The target is glycine cleavage system protein H from Niastella.

Target sequence: MSKSKFVKRDLYYTNDHEWIDYQGSVAYVGICEFKLKGIKQVHQMLFPEMLGVMKKGEVIATIHYEDYKISIHMPVDGKIVSINEALLPEGNNLLLTQPENNGWVALIVPSQPYERKGLLQPEQYRIFTKRKF

Starting binder sequence: SSSAEARRIAEEILQVVRQSPNHGSEYGQELERALEEFLKASEKNPGGPTLRDLLRMLSRVEREFRRQQ

Co-folded model of the target and the binder:
Amino acid sequence: MSKSKFVKRDLYYTNDHEWIDYQGSVAYVGICEFKLKGIKQVHQMLFPEMLGVMKKGEVIATIHYEDYKISIHMPVDGKIVSINEALLPEGNNLLLTQPENNGWVALIVPSQPYERKGLLQPEQYRIFTKRKF
Amino acid sequence: SSSAEARRIAEEILQVVRQSPNHGSEYGQELERALEEFLKASEKNPGGPTLRDLLRMLSRVEREFRRQQ
């Protein structure tokens, strides 16, 4: 059984530790390992009842662990066309083990698919995460 | 199926492209044409093309226009 990791093509980040990987006019969206530090087990991933057209910053999923939750936000204006259903079973560890690859959260169609304003390039994100300390 | 999901996603992209302020751009028109061809091929062949085929096509169109910039 070979690895089923998808190949990153055009990777950017938000200040809230979302990653977005553009695949032409669609993009995969997920959460960076940095935001998951210290979590031993995810209790549940919850998605809003209505997913579709979303504005940047709207909550697209919540991670529930113990008595806490972390929100994942839409990185750019667009439409959510699929979610990663492999994350739905309770007690799965895909999000924690592969958050920046097979643990992607949503597939979206950005409203402005070639606009990158307001996103961080990988080097900028690395510097950003260091400055937080 | 993967083919049915690919058709649904291609239709969603096409809707976004047609409603975009950039619809009339050279890139927008080529993307629309490519999506229409993808959907016609999907109609003729119920077993394909797949989501991977869709993503490959989208990447090709984008590469062609990035090179021209």

All structures and outcomes described here are computed predictions, and none rests on a binding measurement.

## Variant 1

With I13M, R63K and R66L, the binder ranks worse than the starting design, which remains the template for further changes. In helix 1, M13 keeps the isoleucine's contacts with target V26 and V109 and adds S25. In helix 3, K63 brings a positive charge near target R9, and L66 gives up a salt bridge to target D10. These electrostatic costs may outweigh the added contact.

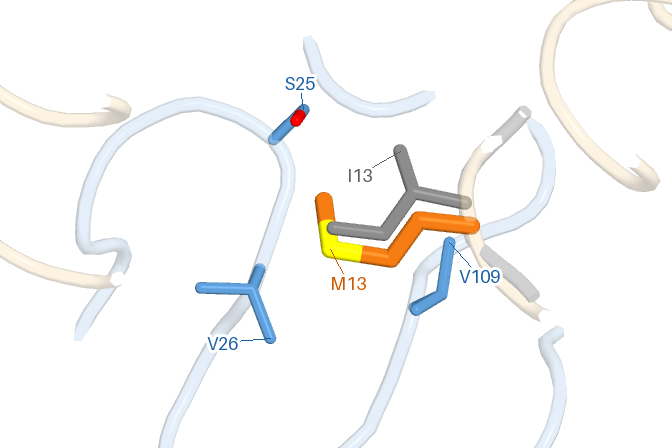
I13M beside target S25, V26 and V109, with the old side chain gray, the new one orange and target residues blue. Here and below, any dashes link polar atoms that lie close in one sampled model; the text counts only contacts that most of the models share.

## Variant 2

N22D and S59I together rank far better, and the variant becomes the template. In helix 3, S59 only grazed target Q23, whereas the larger, nonpolar I59 rests against both Q23 and V7. Binder R52 also gains contact with V7. In the binder's loop, D22 loses the asparagine's hydrogen bond to target Q112, so improved packing around V7 is the likelier source of the gain.

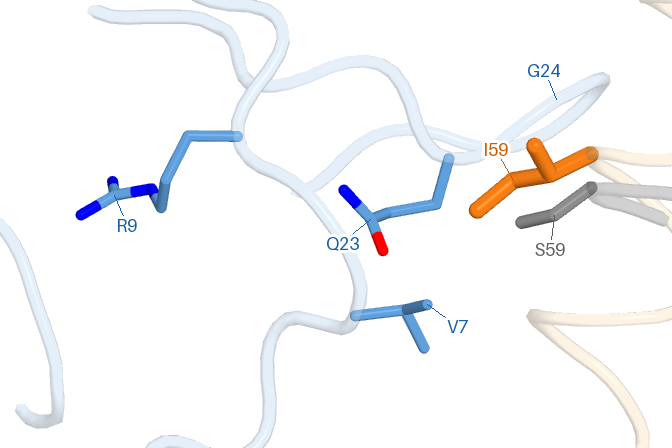
S59I with target V7, R9, Q23 and G24.

## Variant 3

The predicted effect of R8F and E12W, both in helix 1, is strongly negative, and the binder can no longer be placed reliably. In the template, R8 hydrogen-bonds to target S82 and the V81 backbone, while E12 forms a salt bridge with target K79. The aromatic replacements cannot reproduce this pattern and may crowd the strand.

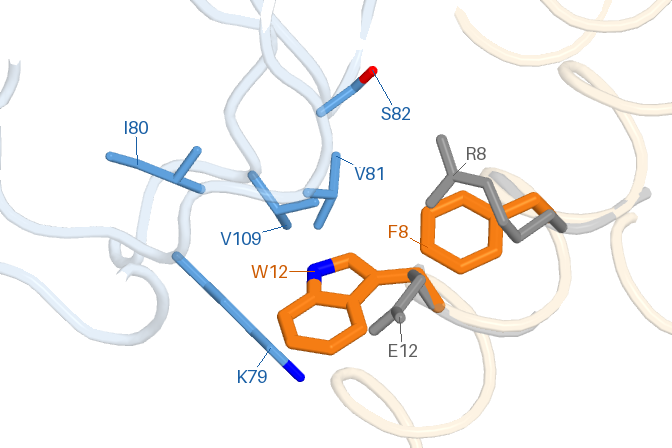
E12W and R8F laid onto the template's pose, with target K79, I80, V81, S82 and V109.

## Variant 4

Combining E12Q with L55G makes binding far less likely by the model, which finds no dependable arrangement. Glutamine removes the charge that paired with target K79. Glycine removes a helix 3 side chain that lightly touched target K5, V7, Q23, V26 and Y28, possibly leaving a gap and loosening the helix.

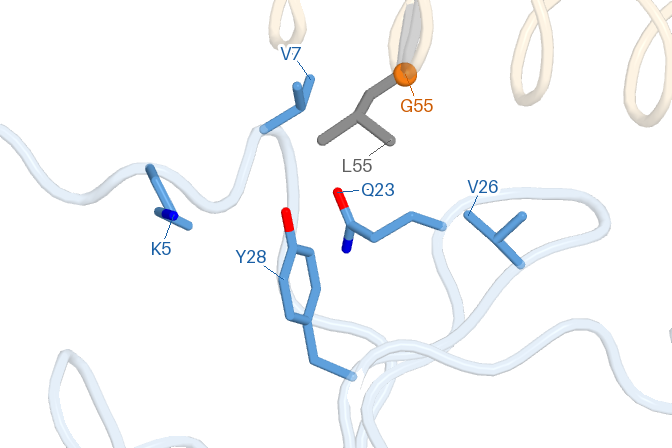
L55G laid onto the template's pose, with target K5, V7, Q23, V26 and Y28.

## Variant 5

The variant carrying E12A and F65Y ranks better and becomes the template. A12 still contacts target V81 but has no salt bridge to K79, so that bridge appears dispensable. In helix 3, Y65 lies against target Y114 as the phenylalanine did. The contacts do not explain the gain.

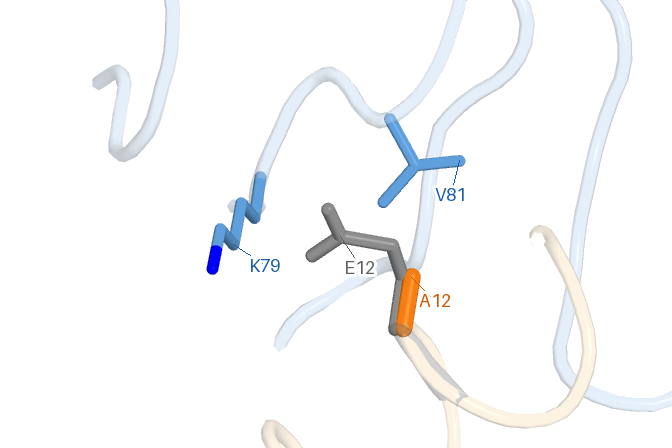
E12A with target K79 and V81.

## Variant 6

Q15E with L55M ranks far worse. In helix 1, E15 turns a marginal contact with target K79 into a salt bridge. M55 shifts from the leucine's partners, target V7 and Q23, to V26, Y28 and L107, and binder R56 also loses V7. Weaker coverage of V7 may cost more than the bridge supplies.

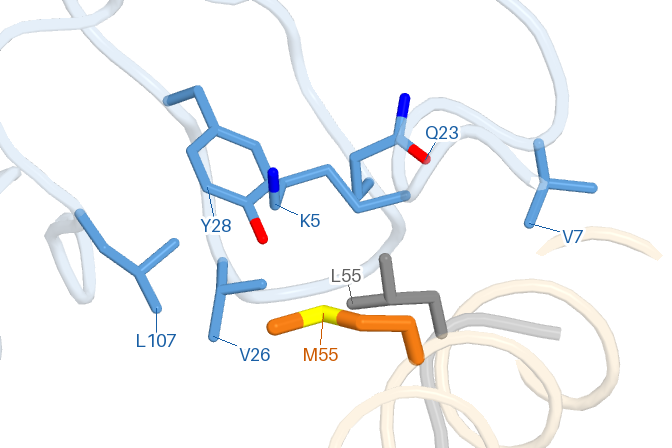
L55M with target K5, V7, Q23, V26, Y28 and L107.

## Variant 7

E5F, L55Q and L58M have a large negative predicted effect, leaving the binder's position uncertain. F5 in helix 1 cannot keep the glutamate's salt bridge to target K5. In helix 3, Q55 puts a polar amide where leucine met target V7 and Q23, and M58 replaces the leucine against V26. Any of the three could contribute.

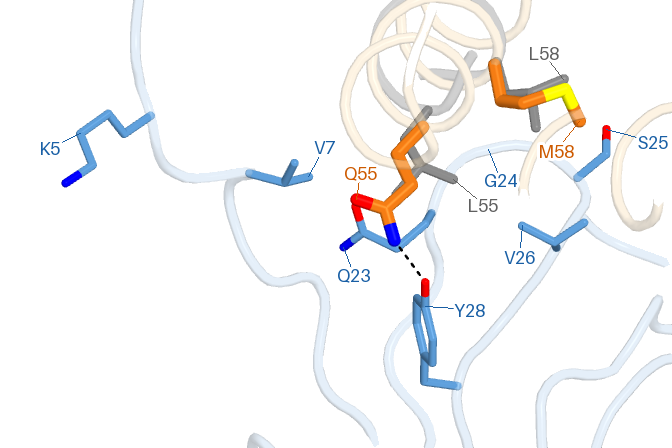
L55Q and L58M with target K5, V7, Q23, G24, S25, V26 and Y28.

## Variant 8

With Y27Q, L31M and E62Q, the model finds binding much less likely. In helix 2, Q27 hydrogen-bonds to target Y114 but loses the tyrosine's contact with P113, and M31 makes only glancing contacts. In helix 3, Q62 removes a like-charge approach to target D10, along with a salt bridge to R116. Binder R66 also loses its hydrogen bond to the Y114 backbone, suggesting a weaker hold on this loop.

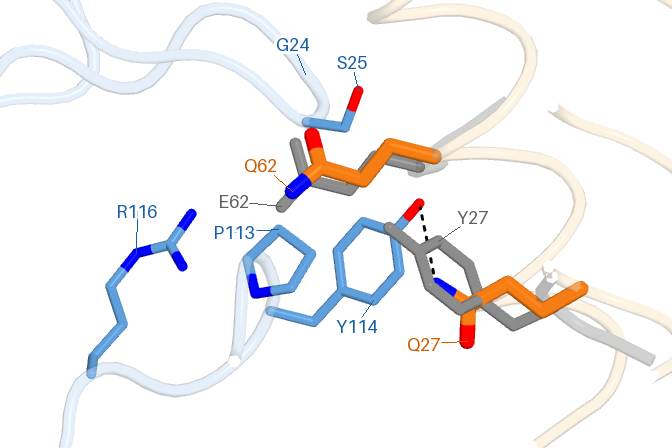
E62Q and Y27Q with target G24, S25, P113, Y114 and R116.

## Variant 9

The helix 3 pair R52L and L58D ranks far below the template. L52 loses the arginine's contact with target V7 and its hydrogen bond to the S4 backbone, and binder R56 loses V7 too. D58 trades nonpolar contact with target V26 for contacts with G24 and S25, including hydrogen bonds to S25. These may not repay the cost of partly burying a carboxylate.

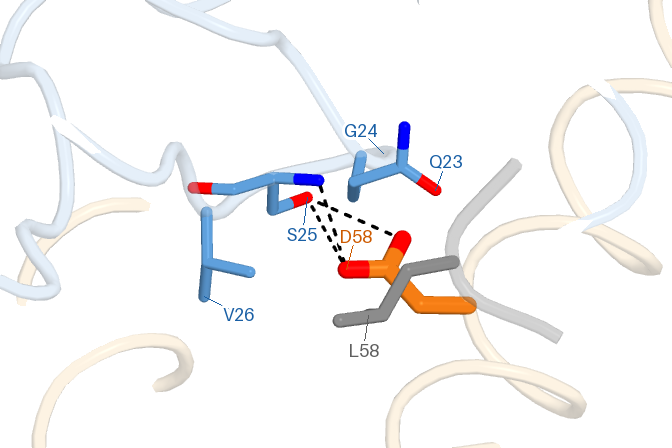
L58D with target Q23, G24, S25 and V26.

## Variant 10

For I9E, L55Q and Y65M, the predicted effect is strongly negative, and no reliable complex emerges. The template's I9 (helix 1) contacts target L107, L55 meets V7 and Q23, and Y65 meets Y114. Adding charge or polarity at the first two sites and removing a ring at the third plausibly weakens all three patches.

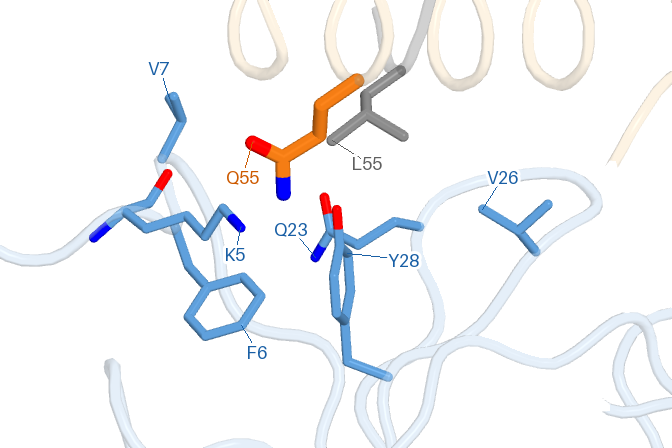
L55Q with target K5, F6, V7, Q23, V26 and Y28.

## Variant 11

Q15M and Y65R leave the binder far less likely to bind, by the model. M15 loses a faint contact with target K79, while R65 still lies against target Y114, though without an aromatic ring. Binder R66 gains a salt bridge to target D10, but E62 loses its bridge to R116 and R56 loses V7, suggesting an unfavorable shift of helix 3.

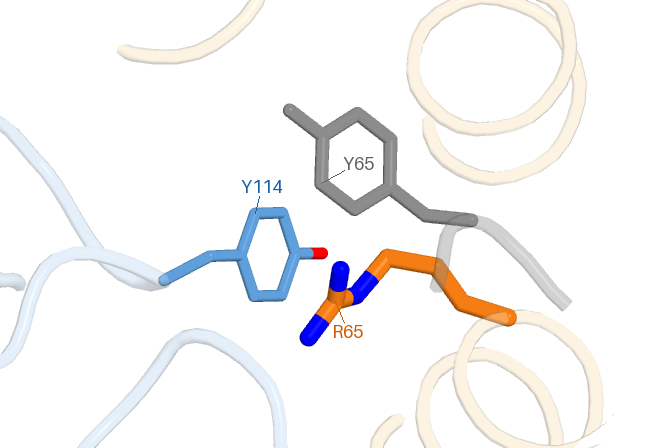
Y65R with target Y114.

## Variant 12

L55V, L58F and E62P, all in helix 3, rank far worse, with no trustworthy placement. Valine shortens the side chain facing target V7 and Q23, and phenylalanine adds bulk beside V26. Proline cannot form the salt bridge to target R116 and probably distorts the helix.

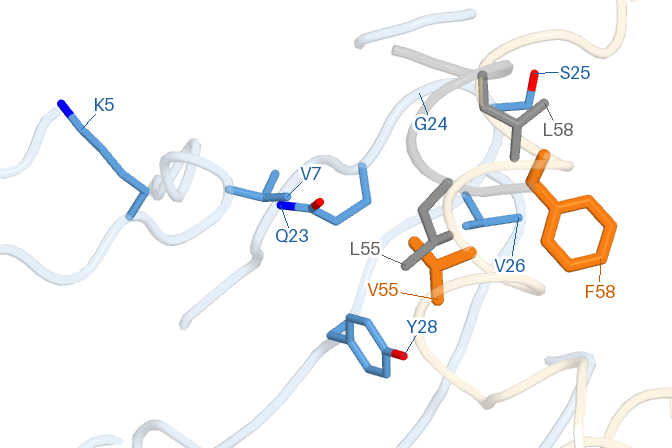
L55V and L58F with target K5, V7, Q23, G24, S25, V26 and Y28.

## Variant 13

The predicted effect of L31F with L58S is large and negative. F31 contacts target S25 more fully than leucine did, and S58 exchanges contact with V26 for hydrogen bonds to the Q23 and S25 backbone. Farther away, binder R8 and R66 lose their bonds to the backbone of target V81 and Y114, respectively. The local gains may come at the expense of the overall fit.

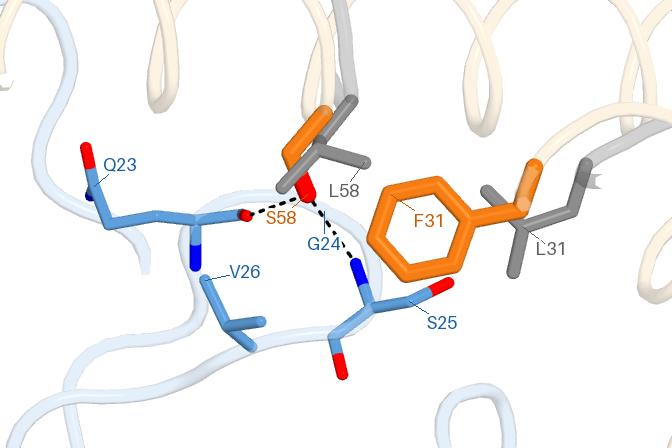
L58S and L31F with target Q23, G24, S25 and V26.

## Variant 14

Together, I13A, L55M and L58G rank better, and this variant becomes the template. A13 keeps target V109 but releases V26. G58 also releases V26, and its backbone hydrogen-bonds to target Y114. M55 now spans target V7, Q23, V26 and Y28, whereas in variant 6 it lost the first two. The smaller residues may make room for methionine to cover the whole patch, although no change is tested alone.

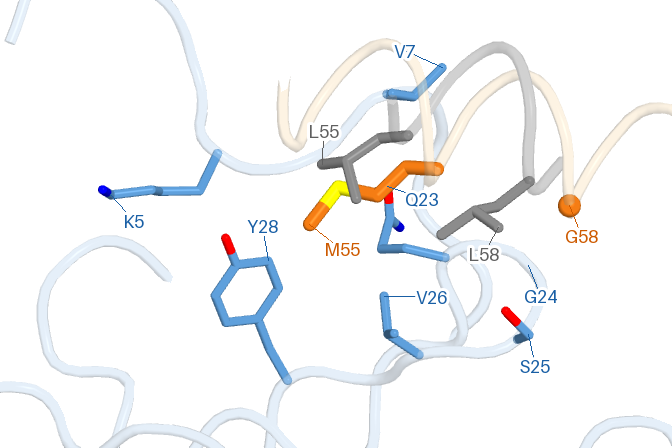
L55M and L58G with target K5, V7, Q23, G24, S25, V26 and Y28.

## Variant 15

A13L, G58A and R66K rank far worse. L13 adds contact with target S25, while A58 only brushes Q23, G24 and S25 and lacks the glycine's bond to Y114. K66 touches target Y114 but loses the arginine's hydrogen bond to its backbone. Binder R52 and M55 both lose target V7, consistent with added bulk displacing helix 3.

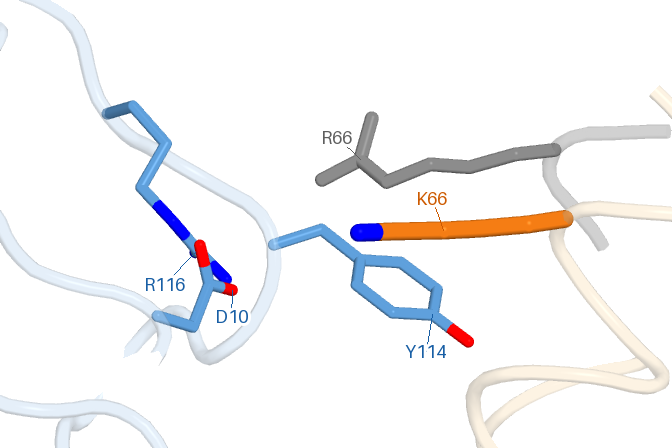
R66K with target D10, Y114 and R116.

## Variant 16

By the model, R8F, A12W and D22L make binding less likely. F8 rests on target V81 but forfeits the hydrogen bonds to V81 and S82. W12 reaches target V53, K79 and V109, while binder A13 loses V109. L22 drops the hydrogen bond to target Q112 that D22 makes in this template. The added nonpolar contact apparently fails to compensate.

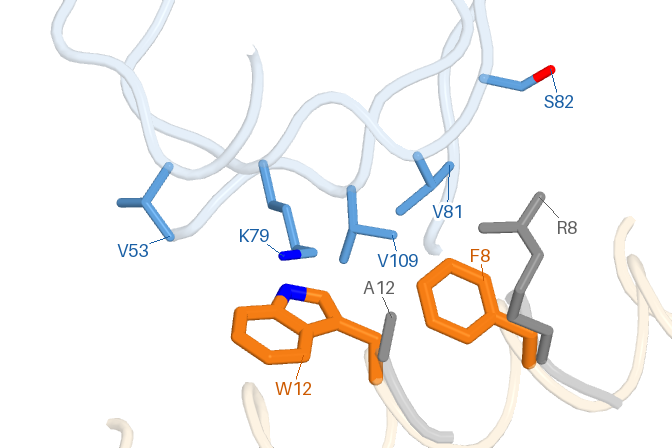
A12W and R8F with target V53, K79, V81, S82 and V109.

## What the predictions favor

Variant 14 is the best design overall. It carries E12A, I13A, N22D, L55M, L58G, S59I and F65Y, ranks far better than the start and has a confidently predicted interface.

Final binder sequence: SSSAEARRIAEAALQVVRQSPDHGSEYGQELERALEEFLKASEKNPGGPTLRDLMRMGIRVEREYRRQQ

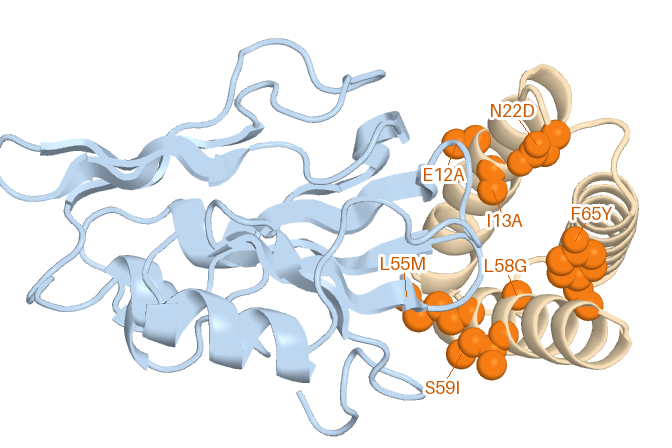
The final complex, with the target pale blue, the binder pale orange and side chains that differ from the start as orange spheres.

The predictions favor nonpolar side chains at binder positions 55 and 59, covering target V7, Q23, V26 and Y28, with R52 and R56 also against V7. Methionine succeeds at 55 in combination with small residues at 13 and 58. Around target Y114, the favored design has aromatic rings at 27 and 65, hydrogen bonds from G58, E62 and R66, and a salt bridge from E62 to target R116. Elsewhere, binder R8 hydrogen-bonds to target V81 and S82, and D22 to Q112, while nonpolar I9, A13 and V16 cover target V81 and V109.

The predictions disfavor aromatics at binder positions 8 and 12 together, glutamine or a shortened side chain at 55, aspartate or serine at 58, and loss of the ring at 27 or 65. Because every variant combines changes, these preferences are inferences. A salt bridge to target K79 appears unnecessary, and new contacts do not compensate in variants that loosen the hold on target V7 or the Y114 loop.